Q: The target is a DUF5615 domain-containing protein from a Chloroflexota bacterium.

Target sequence: MNIFVDENVPLQIVALLRAEGYQVEYVMRQVEDRIILENAYKQRALLITSDKDFERLVLDERKPTAGILLLRVSRTIPIRDRAKILVDVLKHRKNELQGAFTTLTEAIIDIRRPLP

Starting binder: QERYRAPPAIVPFVDSKGEEREVILIFRYPADSGAEEDREEFYRLLREAAYKDGPKALKEVAEKIIEKVENNPSQKEIVKALKKLLKEVLN

Predicted starting complex, target first:
Amino acid sequence: MNIFVDENVPLQIVALLRAEGYQVEYVMRQVEDRIILENAYKQRALLITSDKDFERLVLDERKPTAGILLLRVSRTIPIRDRAKILVDVLKHRKNELQGAFTTLTEAIIDIRRPLP
Amino acid sequence: QERYRAPPAIVPFVDSKGEEREVILIFRYPADSGAEEDREEFYRLLREAAYKDGPKALKEVAEKIIEKVENNPSQKEIVKALKKLLKEVLN
């Protein structure tokens, strides 16, 4: 599974994802969100981000995606526990994340599939 | 070391806009706490409500579970998850 992450995803989380065998790439800064989304789709990459603008692009404008995971786990949760939550979701819910706009918190996973 | 379990999925439902949505409660409990059997029953009730009767029934079942267990410290994680479901998904 290829994963794109934005700059706000901590390096400790990226390191744990790579240790689990995921191919993780940081998206370029100063690239428009539409271009980031297009590049992730071309690579069939799951985009992990804290940027809510991708919600509009995927759910309202219906831009193609291989999946968006909006990372909303509280910063009061220790970083290792936040990373473990993310890794557990990637391991056990991979098929459900494909093509979906998913919001991940410490309490719920909200998986949204836009109409065609 | 943790002996918590990941919760099962709440089944998919169609929201008021006609979009397919699936909500999964995330929480962990200490093993052998006794709360696990109650949680499985709660998940069954939530899944049945969502599957058979849609988001209004899901909301009502979530509210009833909260009322039943909101003062029980061993169930604080499911209360937290259900409150977030009500506030952010089923508003």
């Amino acid at each position: 599974m290829n994963i794109f992450v934005d700059e706000n995803v901590p390096l400790q989380i990226v390191a744990l994802l790579r240790a689990e065998g995921y191919q993780v790439e940081y998206v370029m800064r100063q690239v428009e969100d539409r271009i980031i989304l297009e590049n992730a789709y071309k690579q069939r990459a799951l985009l992990i981000t804290s940027d809510k603008d991708f919600e509009r692009l995927v759910l309202d404008e219906r831009k193609p995606t291989a999946g968006i995971l909006l990372l909303r786990v509280s910063r009061t949760i220790p970083i290792r526990d936040r990373a473990k939550i993310l890794v557990d979701v990637l391991k056990h819910r991979k098929n459900e994340l494909q093509g979906a706009f998913t919001t991940l918190t410490e309490a719920i996973i909200d998986i949204r599939r836009p109409l065609p | 070391q943790e002996r918590y379990r990941a919760p099962p999925a709440i089944v998919p439902f169609v929201d008021s806009k006609g979009e397919e949505r699936e909500v999964i409660l995330i929480f962990r409990y200490p093993a052998d706490s006794g709360a696990e059997e109650d949680r499985e029953e709660f998940y069954r009730l939530l899944r049945e409500a969502a599957y058979k009767d849609g988001p209004k029934a899901l909301k009502e079942v979530a509210e009833k579970i909260i009322e039943k267990v909101e003062n029980n410290p061993s169930q604080k994680e499911i209360v937290k998850a259900l409150k977030k479901l009500l506030k952010e998904v089923l508003n």

A: All structures and effects on binding discussed here are computed estimates that no experiment has checked.

Q: What happens to predicted binding when the binder carries I24M and K84H?

A: It probably deteriorates. Binder I24 lies against target R93 and I109 and forms a backbone hydrogen bond with I109, while binder K84 rests on target T105 and I108. The variant cannot be placed reliably, and either substitution could be responsible. The starting design remains the reference, meaning the best so far.

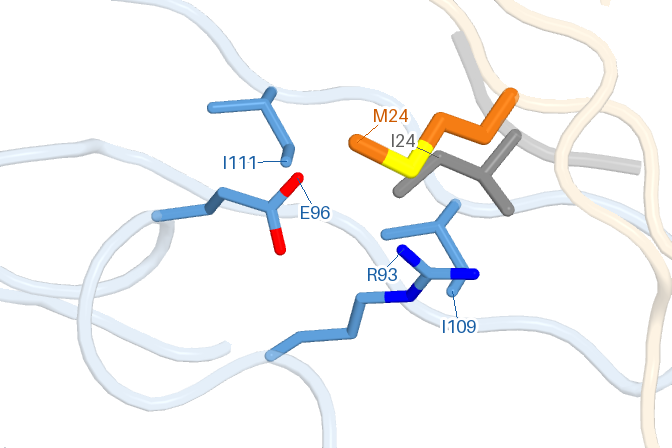
I24M near target R93, E96, I109 and I111, with the old side chain gray, the new one orange and target residues blue. Only one of the repeated predictions is pictured each time, with dashes for its possible hydrogen bonds; some don't hold up in repeat predictions, and the text doesn't count them.

Q: Is the target expected to be bound less tightly after E20D?

A: Yes, less tightly, the prediction says. Binder E20 pairs with target R113 through its backbone. Aspartate keeps the charge on a shorter side chain, yet the binding mode becomes uncertain, which that contact does not explain.

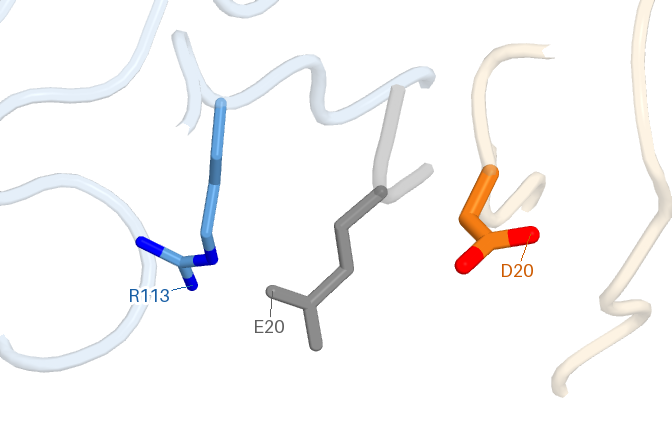
E20D beside target R113.

Q: Is a variant with E19R, E20D and I26K predicted to bind more weakly than the reference, or more strongly?

A: More strongly, by prediction, and it becomes the reference. Binder R19 keeps the contact with target L115 and adds L59, despite nearing the positive R112. D20 keeps the backbone bond and now leans against target R113. K26 retains the backbone bond to target A107 and contact with I109 but lets go of E106 and I108, while binder L25 picks up I108. No single substitution can take the credit, though E20D evidently fares differently in company.

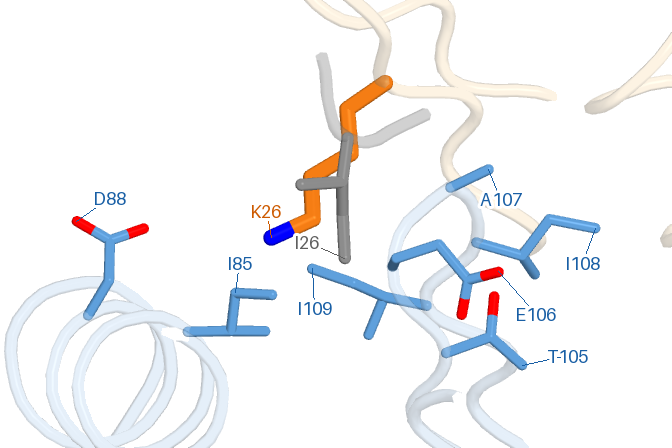
I26K near target D88 and residues T105 to I109.

Q: Would the E22R variant be expected to bind less well than this reference?

A: No, it is predicted to bind about as well. Binder E22 sits near the like-charged target E96, and arginine turns that into a salt bridge while keeping the backbone bond to I111. Binder L25 loses target I108, however, which may offset the gain. The substitution is not kept.

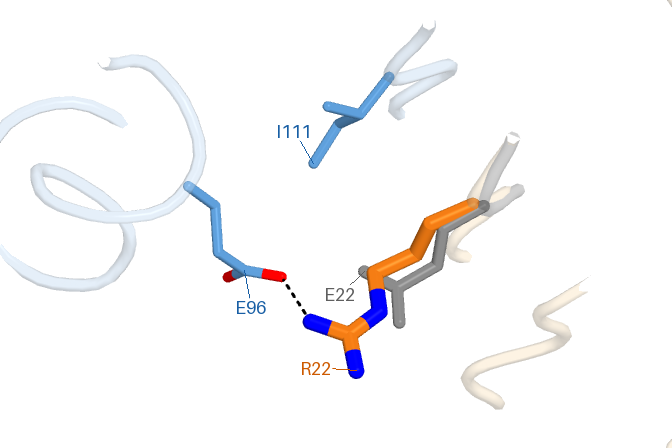
E22R with target E96 and I111.

Q: If the binder carried V23P, would modelled binding get stronger?

A: No, it is predicted to weaken sharply, with no dependable pose. Binder V23 only grazes target I108, I109 and D110, but it lies between two residues that pair with the target's backbone. Proline lacks an amide hydrogen and could distort this strand.

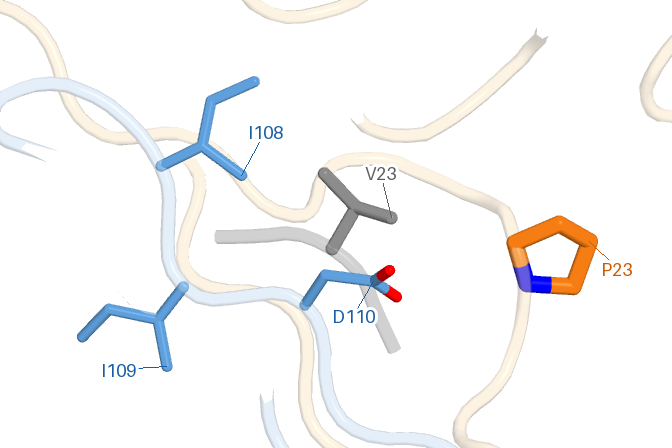
V23P laid onto the earlier pose, near target I108, I109 and D110.

Q: Does V23K cost us anything in computed binding?

A: Yes, a large loss is expected. Lysine might seem to suit nearby target D110, but no clear complex emerges. Valine's slight contacts explain little; perhaps its compact, branched shape supports the binder's strand.

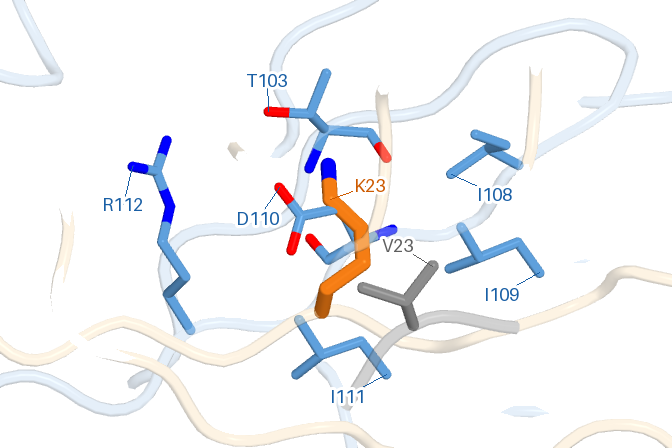
V23K laid onto the earlier pose, near target T103 and residues I108 to R112.

Q: What happens to predicted binding with R19V and I24F?

A: It probably gets worse. Binder V19 trades target L59 and L115 for R112 and R113, and binder D20 stops leaning on R113. F24 keeps isoleucine's contacts and adds target I111, while binder K17 and K26 gain salt bridges to target D60 and D88. New contacts thus do not guarantee a better design, and the cause of the decline is unclear.

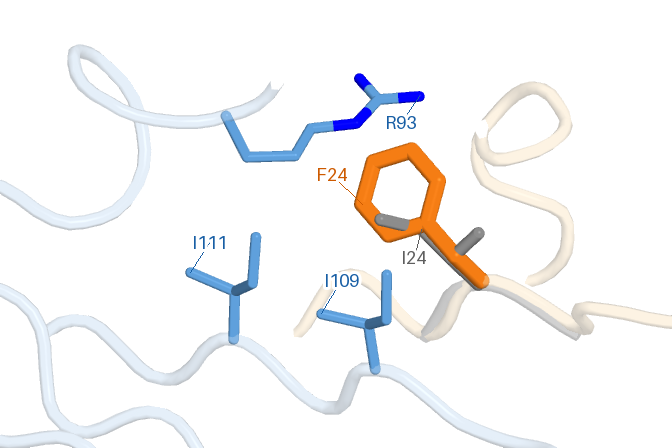
I24F with target R93, I109 and I111.

Q: Is the target expected to be held less tightly after P12V, I24L and K52L?

A: Yes, far less tightly in the model, which finds no trustworthy arrangement. Binder P12 and K52 have no steady target contact, so replacing them could act through the binder's fold. Leucine at 24 also changes the shape presented to target R93 and I109. These effects cannot be separated.

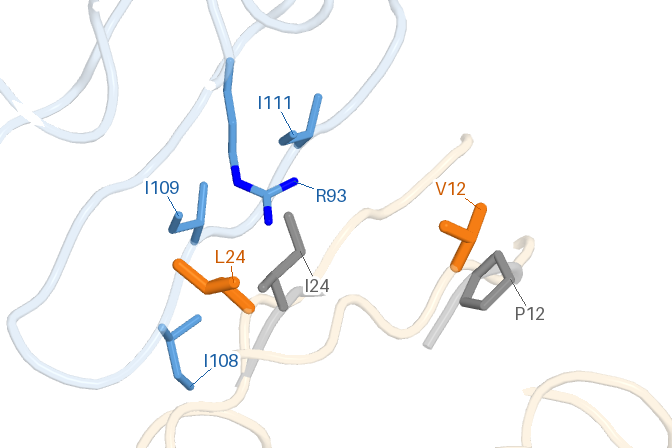
I24L and P12V laid onto the earlier pose, with target R93, I108, I109 and I111.

Q: Is a variant with K17R and R19N predicted to bind more weakly or more strongly?

A: Probably neither, so the reference stands. Binder K17 merely brushes target L115, whereas R17 forms salt bridges with E55 and D60 and touches L59, though close to the positive R112. Meanwhile binder N19 has only faint contact with target L59 and L115, and D20 eases off target R113. Gains and losses may cancel.

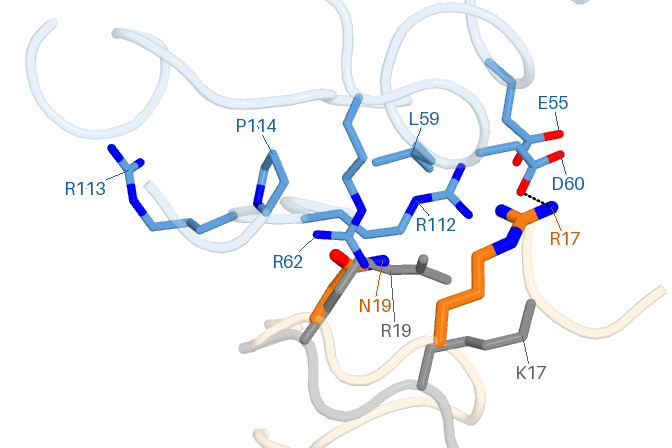
R19N and K17R near target E55, L59, D60, R112 and R113.

Q: Would a variant with R21N and K84N be expected to bind less well?

A: Yes, much less well, by prediction. In the reference, binder R21 forms a salt bridge with target D110 and lies along R112, while binder K84 bridges to target E106 and touches I108. Short, neutral asparagines can make neither salt bridge, a plausible reason the pose becomes uncertain.

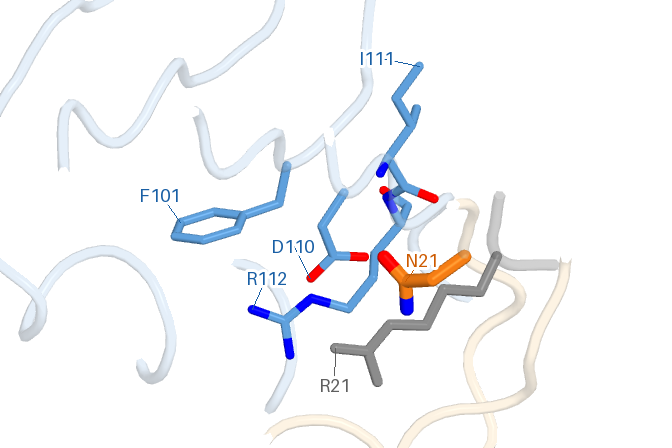
R21N laid onto the earlier pose, near target D110, I111 and R112.

Q: If the binder carried R19L and I24W, would modelled binding strengthen?

A: No, it would probably weaken instead, and the placement is unreliable. Leucine replaces the binder arginine that reaches target L59 and L115, and tryptophan may be too bulky beside target R93 and I109. Every variant replacing I24 so far has fallen behind, but always with other substitutions present.

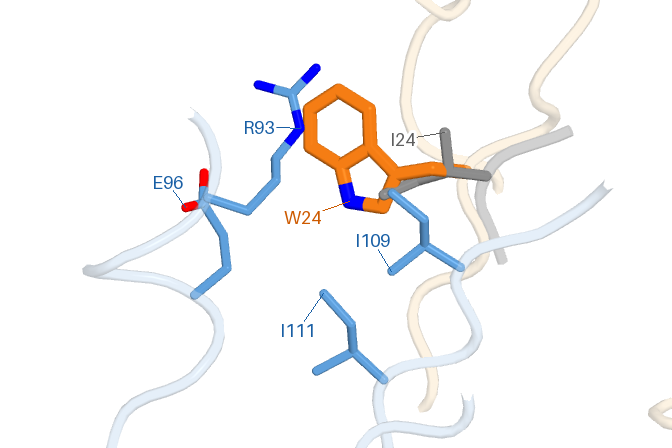
I24W near target R93, E96, I109 and I111.

Q: Do V23I and K26I cost any predicted binding?

A: No, binding is expected to hold, and the reference is unchanged. Binder I23 settles against target D110, and I26 regains target E106 and I108 while keeping the backbone bond to A107. This suggests that position 23 accepts another branched hydrophobic residue and that 26 need not be charged.

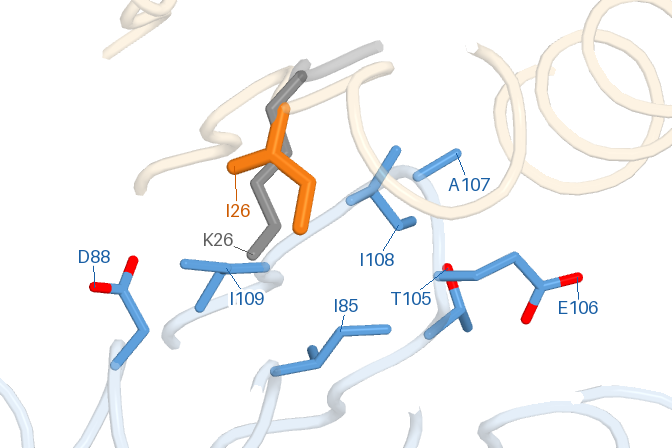
K26I near target D88 and residues T105 to I109.

Q: What happens when the binder carries E22K and E88M?

A: Binding is predicted to improve, and both substitutions enter the reference. Binder K22 replaces a like-charge encounter with a salt bridge to target E96, keeping the backbone bond to I111. Binder M88 gives up glutamate's salt bridge to target R72 and rests on T103. Binder K26 also bridges to target D88, while L25 loses target I108. Since E22R reached E96 without an overall gain, charge reversal may not be the whole explanation.

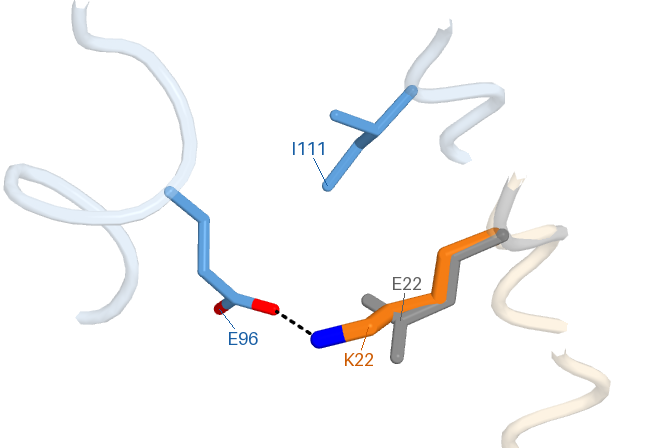
E22K with target E96 and I111.

Q: Is binding expected to be looser after I10L, R19K and V23A?

A: Yes, it is computed to be much looser, with no settled pose. Binder I10 only skims target R93, R19 touches L115, and V23 makes light contact around I109. Losing valine's branched side chain could undermine the strand, but the other substitutions may contribute.

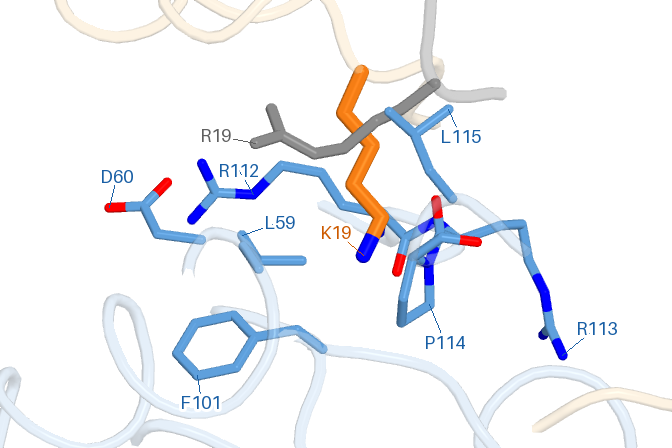
R19K laid onto the earlier pose, near target L59, D60 and residues R112 to L115.

Q: Is the variant with R21N alone predicted to bind more weakly than the reference, or more strongly?

A: Far more weakly, according to the prediction. This isolates binder R21: without it, the model cannot position the binder with confidence. Its salt bridge to target D110 and its contact with R112 appear to outweigh any repulsion between the two arginines.

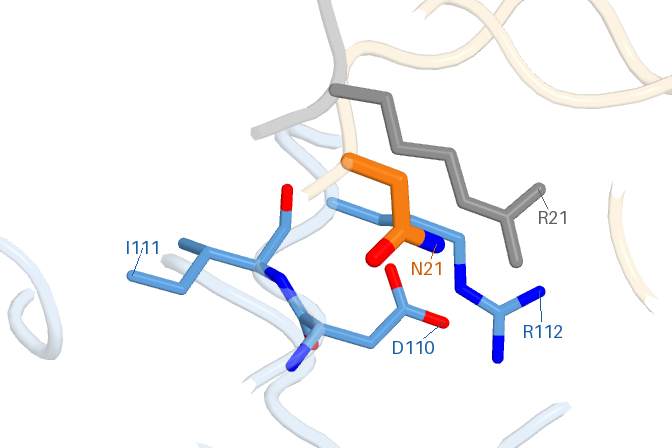
R21N laid onto the earlier pose, with target D110, I111 and R112.

Q: Would a variant with K22R, V23E and L85A be expected to bind less well?

A: Yes, the predicted drop is large and the pose unresolved. Arginine at binder position 22 was tolerated earlier, so suspicion falls on the others. E23 would put a negative charge near target D110, and A85 shrinks a binder helix residue that grazes target I108 and may support the fold.

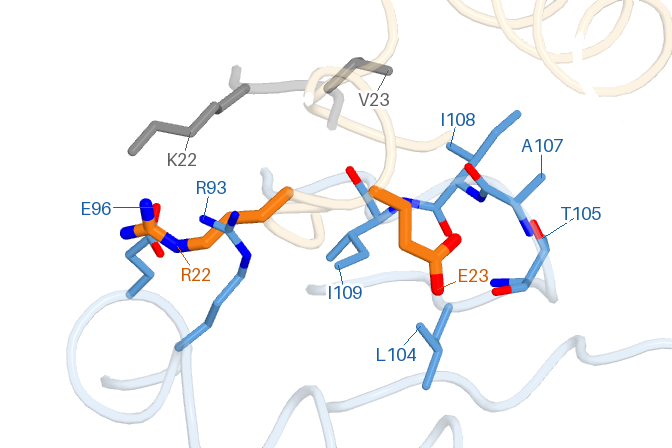
K22R and V23E laid onto the earlier pose, with target residues including R93, E96, I108 and I109.

Q: With D20E, R21N and L25P, would modelled binding get stronger?

A: No, it is expected to weaken greatly, with no credible placement. R21N again removes the bridge to target D110 and could suffice alone. Proline at binder position 25, beside target A107 and I108, may also disturb the strand. Any effect of D20E, next to target R113, is masked.

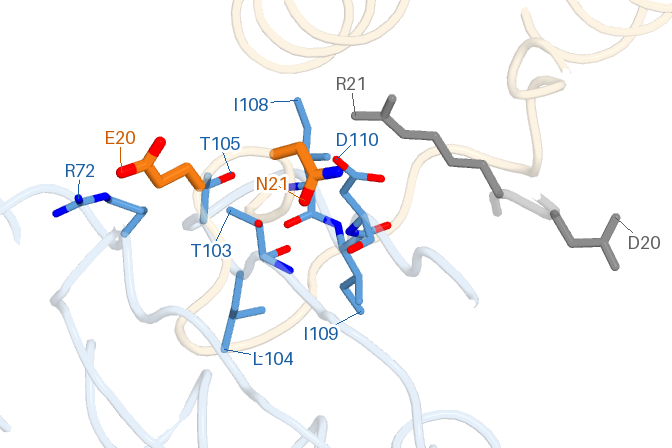
R21N and D20E laid onto the earlier pose, with target residues including R72, T103, I108 and D110.

Q: Does A81V cost us anything?

A: No, it brings a predicted gain and is carried forward. In the binder's third helix, A81 hardly reaches target A107 and I108, whereas the larger valine sits against A107. Binder L25 regains target I108, and K26 gains target I109 while losing its bridge to D88. A snugger hydrophobic fit is the likely reason.

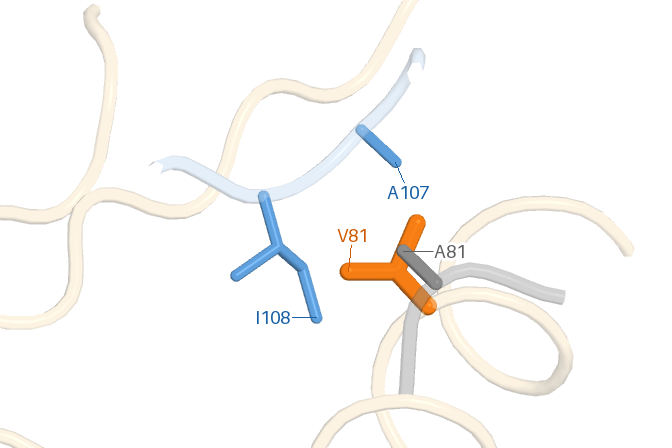
A81V with target A107 and I108.

Q: What happens to predicted binding with R19E and E67K?

A: It probably improves, making this the reference. Binder R19 lay near the like-charged target R112. E19 gives up target L59 but forms a salt bridge with R62, touches P114 and L115, and hydrogen-bonds to the L115 backbone. Binder D20 eases off target R113, and K17 moves near R112. Binder position 67 has no steady target contact either way, so E19 is the more obvious explanation, although it is not isolated and the starting design had it without that bridge.

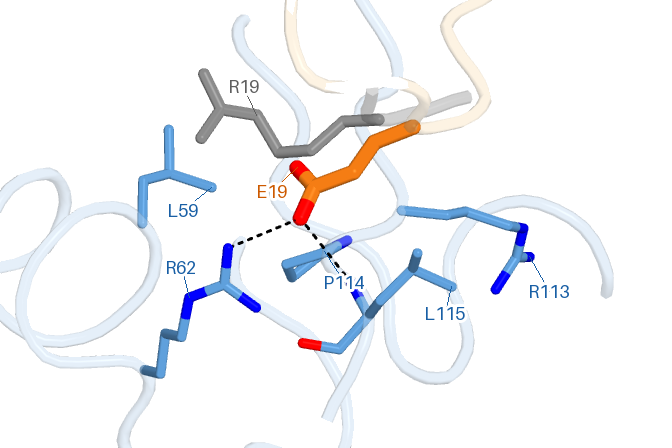
R19E with target L59, R62, R113, P114 and L115.

Q: Which design is best overall?

A: This last one, which is predicted to bind far better than the start and has a confidently modelled interface. It carries E20D, E22K, I26K, E67K, A81V and E88M, with position 19 back at glutamate.

Final binder: QERYRAPPAIVPFVDSKGEDRKVILKFRYPADSGAEEDREEFYRLLREAAYKDGPKALKEVAEKIIKKVENNPSQKEIVKVLKKLLKMVLN

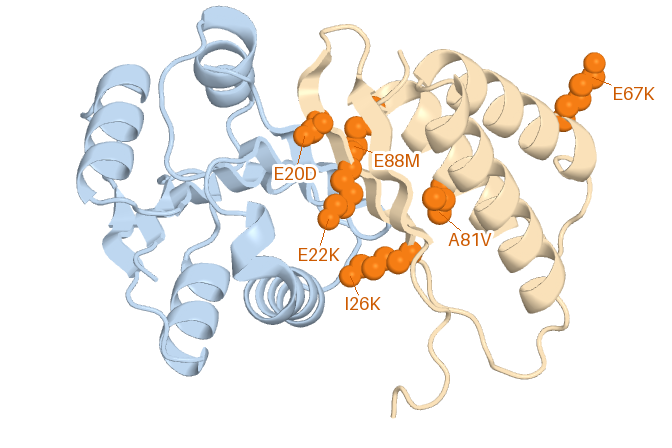
The final complex, with the target pale blue, the binder pale orange and side chains differing from the start as orange spheres.

Q: What does this target want from a binder?

A: The predictions favor a strand running along the target's edge, with binder positions 20, 22, 24 and 26 making backbone bonds to target R113, I111, I109 and A107. The clearest side-chain need is binder R21, facing target D110. They also favor valine or isoleucine at 23 and, less certainly, isoleucine at 24, lysine at 22 for target E96, and glutamate at 19 for target R62. Position 26 accepts lysine or isoleucine.

From the binder's third helix, they favor V81 near target A107, with K84 bridging to target E106 and M88 covering target T103 and I108, though only V81 was assessed alone.

They argue against losing R21, putting proline in the pairing strand or placing a charge at 23, and they give no support to aromatic residues at 24.